# Substitutions in a minibinder against a YCII-related domain-containing protein

The target was a YCII-related domain-containing protein from the Terrabacteria group.

Target sequence: MQYMVYDPHFNPEQGPPPDPETMQEMGKFIAEAAQAGILVATGALEPKATRLRRINGKFTVTEEPFIELKELMGGWAVIQTGSLEEAVEWCKRFRDIIGDGESEIVRTYGPEDFSFE

Starting binder sequence: SYWGIFFTHLYNVEVNGPDGIKSALKSLEDRKRDLEEYPDSEVARRMIKAIENMQKYLREKQKERQ

Backbone model:
Amino acid sequence: MQYMVYDPHFNPEQGPPPDPETMQEMGKFIAEAAQAGILVATGALEPKATRLRRINGKFTVTEEPFIELKELMGGWAVIQTGSLEEAVEWCKRFRDIIGDGESEIVRTYGPEDFSFE
Amino acid sequence: SYWGIFFTHLYNVEVNGPDGIKSALKSLEDRKRDLEEYPDSEVARRMIKAIENMQKYLREKQKERQ
Repeated sequence: MQYMVYDPHFNPEQGPPPDPETMQEMGKFIAEAAQAGILVATGALEPKATRLRRINGKFTVTEEPFIELKELMGGWAVIQTGSLEEAVEWCKRFRDIIGDGESEIVRTYGPEDFSFE
Repeated sequence: SYWGIFFTHLYNVEVNGPDGIKSALKSLEDRKRDLEEYPDSEVARRMIKAIENMQKYLREKQKERQ
């Protein structure tokens, strides 16, 4: 089962800058997760987006900075686990390293998740 | 969260070895320049500081592997 995981809200006032010990601990966690084969993809979003709109058959394209940047998702990952419970346990370990905050864990379906009839 | 940036770059470091560190340092610099386009954003300023901390860590890690 694949899950998209991300931090839904950035809280810059509460999060300390990472120190070297926390970065090293995260590196070990990432190596373990990669070796377990659960990391499908990961990335970080730029602080701006290109928005395409179609209204009444007419297109507009604008570049939209993330206003306030409080809503910048930043990082995301797609993980492959045997269950939601397993996905939650991986995310708990992530949170234990980086501290308090919020992670959203959303089931995502791809073509490989469906049986062909 | 700062970890949106750090997780992705640490993944690159752990998976791609020495080339991963070099690539992460460049990507972090590019992202810092993008954030500098929002000078009135407190979030952007905090992210820039976090990026600089990560770059320092990675430069030290790069020296250890030489």

All structures and effects on binding described here, however reasonable, were computed and not measured.

(1) R31→Y, in binder helix 2, was predicted to be advantageous relative to the starting design. Tyrosine kept arginine's hydrogen bond to the backbone of target L45 and its contact with E46, and added packing against L45 and P47. A flat ring probably suited this loop better than a flexible, charged chain. This design became the template, the best so far and the basis for further substitutions.

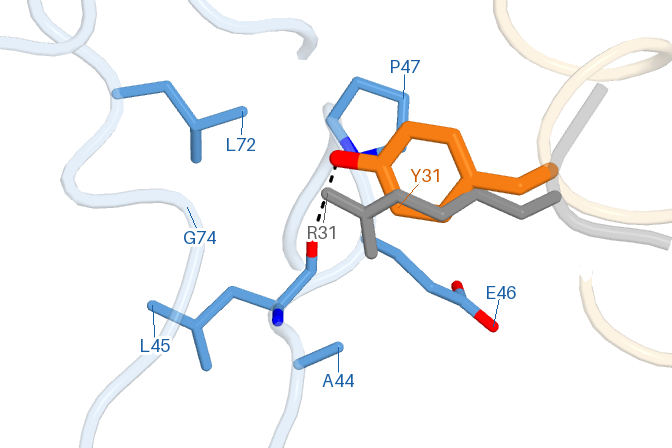
R31→Y, with the old side chain in gray, the new one in orange and target residues, including L45, E46 and P47, in blue. Each close-up shows one of several predicted models, with close polar atoms joined by dashes; the discussion ignores those that don't recur across predictions.

(2) For W3→Q, in helix 1, the predicted effect was strongly negative. Tryptophan had lain against target P18, T22, M23, M26 and I98, whereas the glutamine variant could not be placed reliably on the target. A smaller, polar side chain presumably could not fill this largely nonpolar site. W3 was retained.

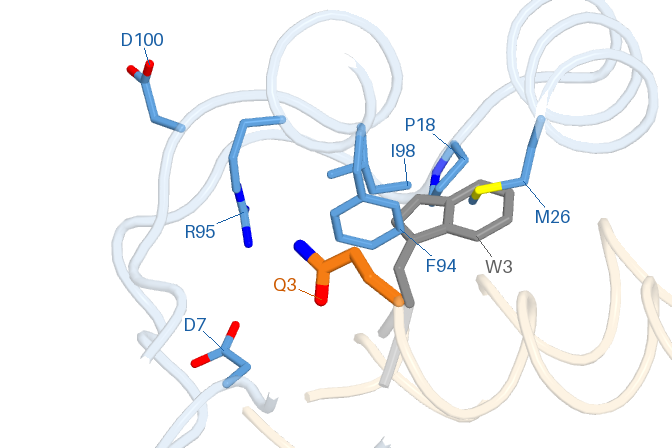
W3→Q near target P18, M26, F94 and I98.

(3) L10→F, in helix 1, was predicted to be severely damaging. Leucine had contacted target M26, and phenylalanine also reached M23, G27 and I30. However, binder F7 lost target M26, binder I5 lost target F10, and binder Y2 shifted from target P12 to E13. The ring may have crowded the helix against the target, and it was rejected.

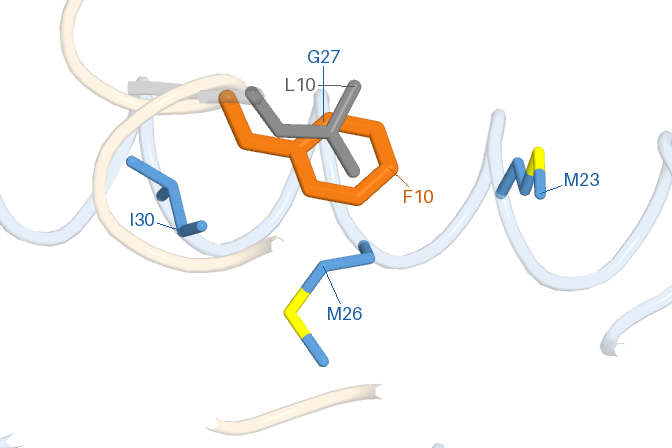
L10→F beside target M23, M26, G27 and I30.

(4) I5→L, in helix 1, was predicted to be tolerated. Isoleucine had packed against target F10, A44 and G74, while leucine only grazed A44, suggesting that this packing contributed little. The template was unchanged.

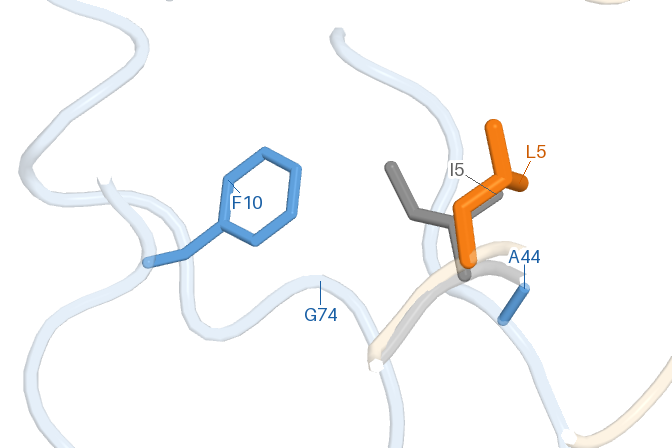
I5→L with target F10, A44 and G74.

(5) Together, L10→P, L35→I, E42→I and V43→L had a strongly negative predicted effect, and no reliable binding arrangement emerged. In the template, binder L10 had contacted target M26, L35 had met target P47, and V43 had met target P12 and L69, while binder E42 had no consistent partner. Proline within helix 1 may have disrupted backbone hydrogen bonding, but its effect was not isolated. None was kept.

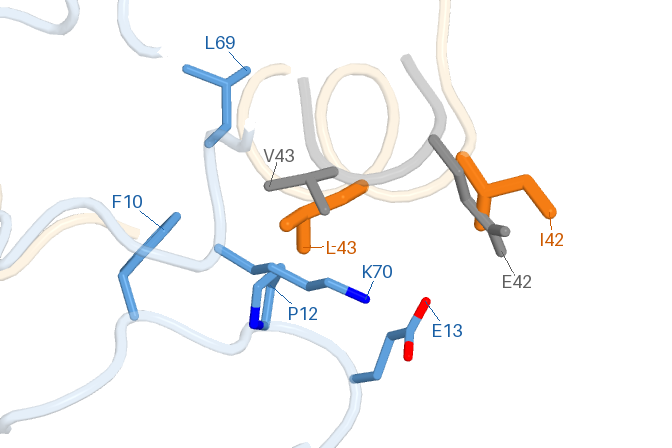
V43→L and E42→I, laid onto the earlier design's pose, near target P12, E13 and L69.

(6) The combination of I5→F, T8→A, Y31→L and N53→D was predicted to be damaging. Binder A8 lacked threonine's hydrogen bonds to target T42 and G43, and binder L31 kept only target P47, losing the bond to L45. Binder F5 retained only target G74, D53 made glancing contact, and the backbone bond between binder G4 and target G75 disappeared. Lost hydrogen bonding was a plausible cause, though no single substitution could be blamed. The template stood.

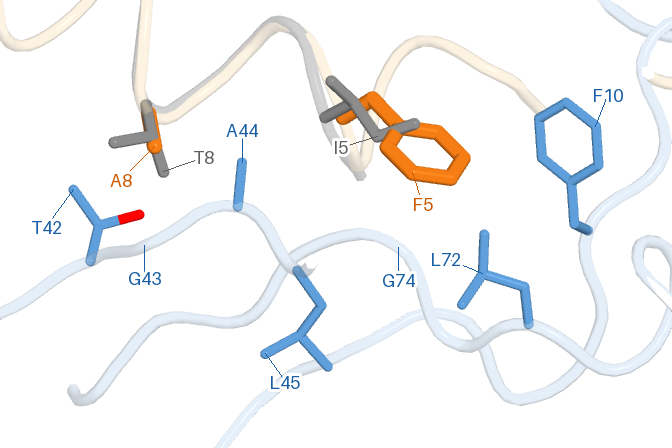
I5→F and T8→A near target T42, G43, A44 and G74.

(7) With T8→P, H9→Q, E42→K and N53→R, the predicted effect was positive. Binder P8 gave up threonine's hydrogen bonds but rested on target T42, G43 and A44, a strand whose small residues may accommodate a compact ring. In helix 3, R53 packed against target P17, which asparagine had only brushed. Binder Q9 and K42 made marginal contacts, and I5 lost target F10 and G74. All four entered the template, their individual contributions unresolved.

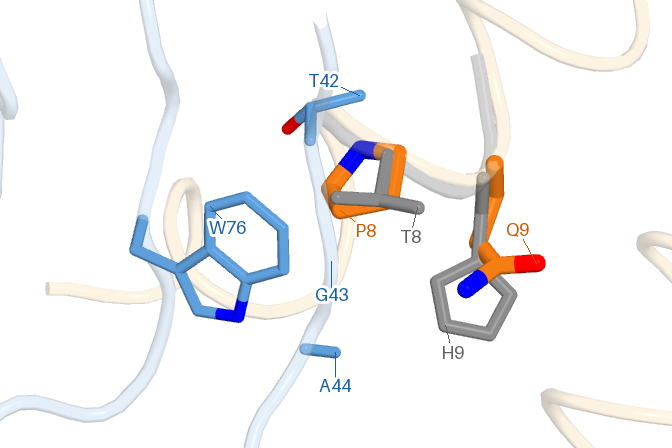
T8→P and H9→Q beside target T42, G43 and A44.

(8) Pairing F6→Y with E14→M, both in helix 1, was predicted to be damaging. Tyrosine kept target P18 and added M23, while methionine, like glutamate, contacted target G27 and I30. Hydrogen bonds from binder S1 to target D7 and from binder R46 to target P12 were lost, perhaps offsetting the added packing. Neither substitution was kept.

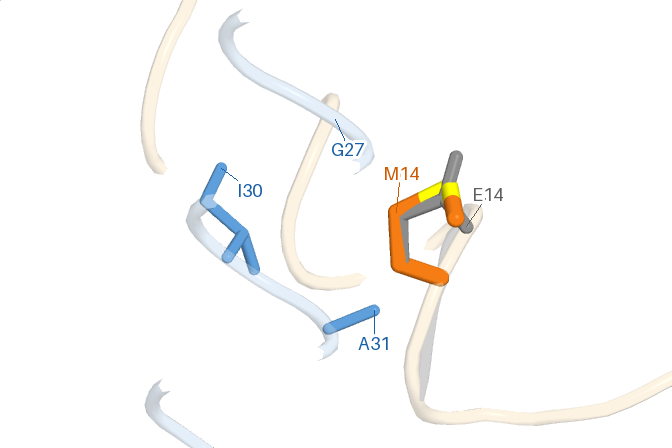
E14→M with target G27, I30 and A31.

(9) The predicted effect of P8→A, Y31→L, K56→E and K61→L was strongly negative. Binder A8 lost target A44, and L31 again lost the hydrogen bond to target L45 and the packing on L45 and E46. Binder positions 56 and 61 had no persistent contacts before or after. The losses at positions 8 and 31 seemed the likelier cause, despite new packing by binder I5 and F7. The design was discarded.

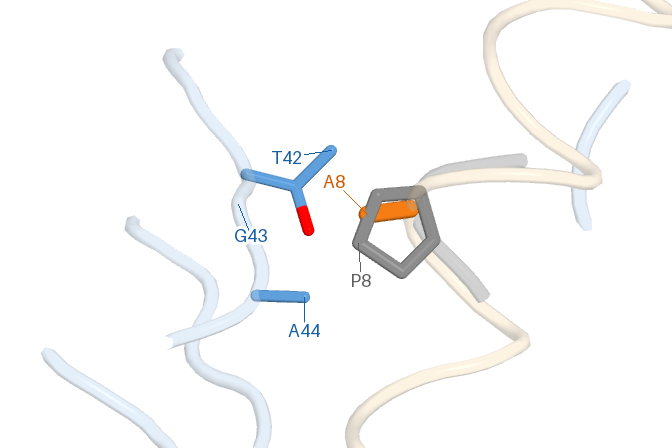
P8→A beside target T42, G43 and A44.

(10) L10→F, repeated on the template carrying P8, was predicted to be damaging. Phenylalanine preserved leucine's contacts with target M23 and M26 and added I30, so the contacts alone did not explain the result. Excess bulk remained a possibility, and leucine stayed.

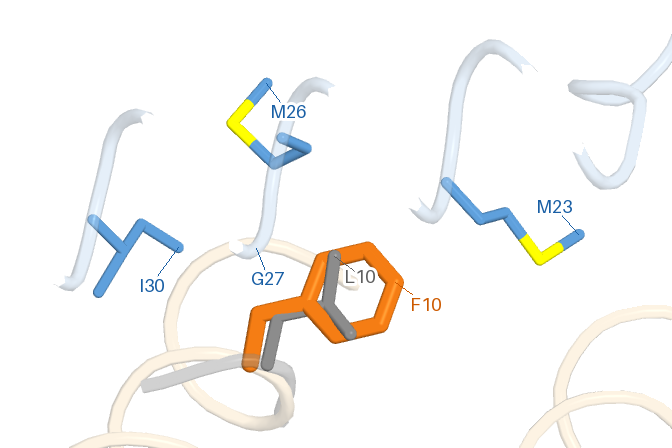
L10→F near target M23, M26, G27 and I30.

(11) E14→L had a negative predicted effect. Leucine kept target I30 and exchanged G27 for A31, while binder F7 and L10 gained packing. These contacts offered no clear explanation, although a polar residue may be preferable at this end of the patch. E14 was retained.

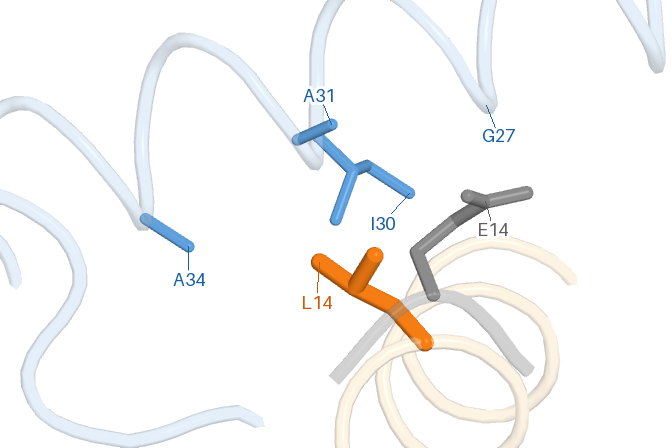
E14→L with target G27, I30, A31 and A34.

(12) G4→W with Y57→M was predicted to be tolerated. Where glycine had scarcely reached the target, tryptophan contacted target V5, D7, G75, W76, A77 and F94 and hydrogen-bonded to D7. In helix 3, M57 added target P18 and D19 to P20 and M23. Binder S1 changed partners, and binder Y2 and R46 lost hydrogen bonds to target P12. Gains and losses may have cancelled, and the template was unchanged.

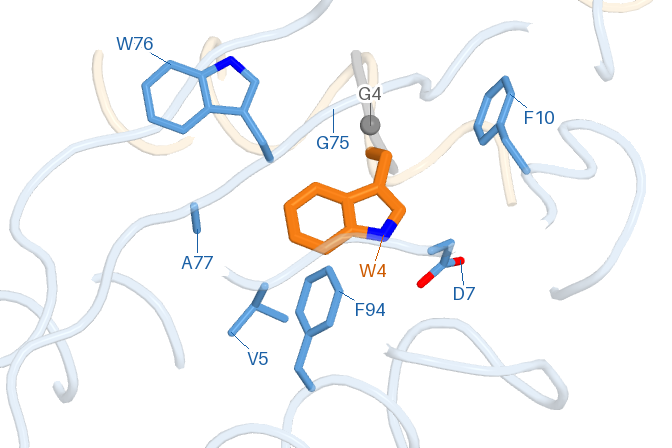
G4→W among target V5, D7, G75, W76, A77 and F94.

(13) I5→L with D34→I was predicted to be advantageous. In helix 2, aspartate had sat near the like-charged target E46, whereas isoleucine packed against E46 and kept the contact with P47. Binder position 5 only grazed target A44 with either residue, and binder R46 lost its bond to target P12. Since I5→L alone had been neutral on an earlier template, relief of repulsion and added packing at position 34 probably explained the gain. Both were carried forward.

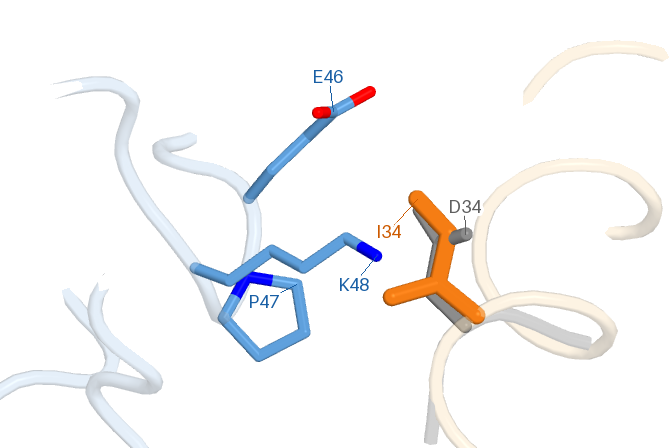
D34→I beside target E46, P47 and K48.

(14) S1→K, G4→S, R46→L and R53→V were jointly predicted to be severely damaging. Binder K1, like serine, made only light contacts, while S4 gained target G75 and L46 packed against target P12 and E13. Binder V53 contacted target P18 but lost arginine's hydrogen bond to it and the packing on P17, and binder L10 lost target M23. The contacts singled out no cause, and all four were dropped.

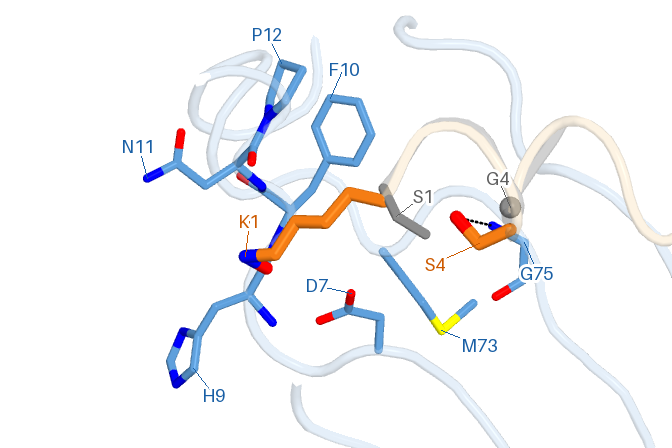
S1→K and G4→S near target D7, F10, N11, P12 and G75.

(15) For F6→I with E14→V, the predicted effect was negative. Isoleucine still contacted target P18, and valine added target A31 to G27 and I30. The contacts did not account for the decline, but two β-branched residues may have destabilized helix 1. The template was retained.

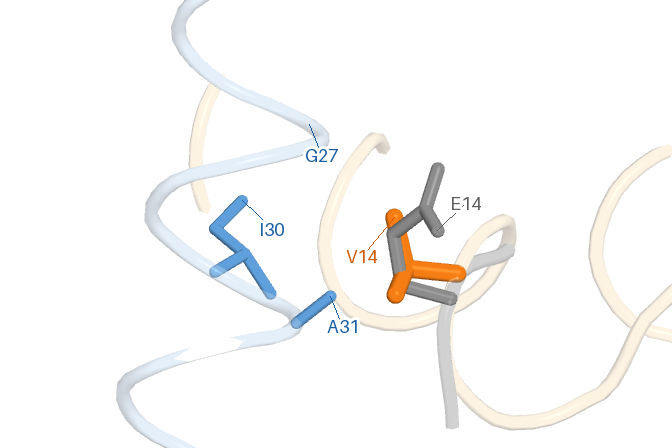
E14→V with target G27, I30 and A31.

(16) The reversion R53→N was predicted to be tolerated. Arginine's packing on target P17 and hydrogen bond to the P18 backbone gave way to a slight touch on M23. R53 thus appeared dispensable, pointing toward the other substitutions in designs 7 and 14 as the causes of those outcomes. The template kept R53.

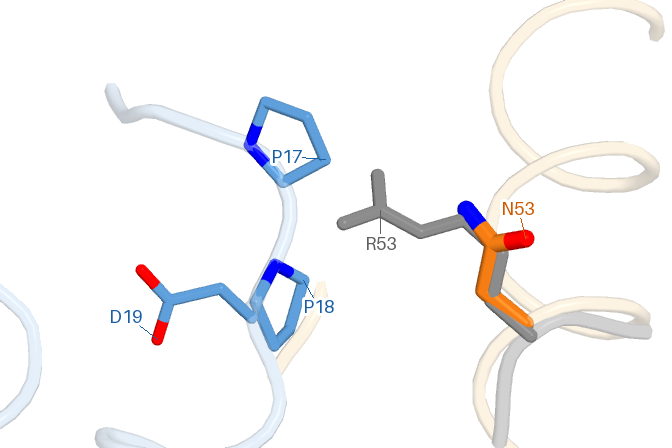
R53→N near target P17, P18 and D19.

Design 13 was the best overall, carrying I5→L, T8→P, H9→Q, R31→Y, D34→I, E42→K and N53→R. Its predicted advantage over the starting design was large, and its interface was modelled with confidence.

Final binder sequence: SYWGLFFPQLYNVEVNGPDGIKSALKSLEDYKRILEEYPDSKVARRMIKAIERMQKYLREKQKERQ

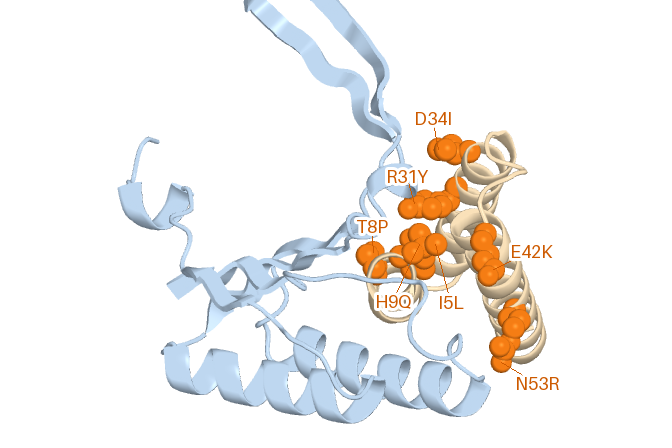
The final complex, with the target in pale blue, the binder in pale orange and side chains that differ from the start as orange spheres.

Overall, the predictions favored a nonpolar face on binder helix 1: tryptophan at position 3 against target P18, M23, M26 and I98, leucine at 10 against target M23 and M26, and proline at 8 on target T42–A44, although proline was only tested alongside other substitutions. Aromatic residues at binder positions 2, 6, 7 and 11 completed this face, with M54 and Y57 of helix 3 also covering target M23, but none was varied alone. On helix 2, the predictions favored tyrosine at 31, combining packing with a hydrogen bond to the target L45 backbone, and an uncharged, nonpolar residue at 34 beside target E46. They disfavored glutamine at 3, phenylalanine at 10, and every design carrying leucine at 31 or a hydrophobic replacement for E14. Additional contacts alone did not reliably improve predicted binding.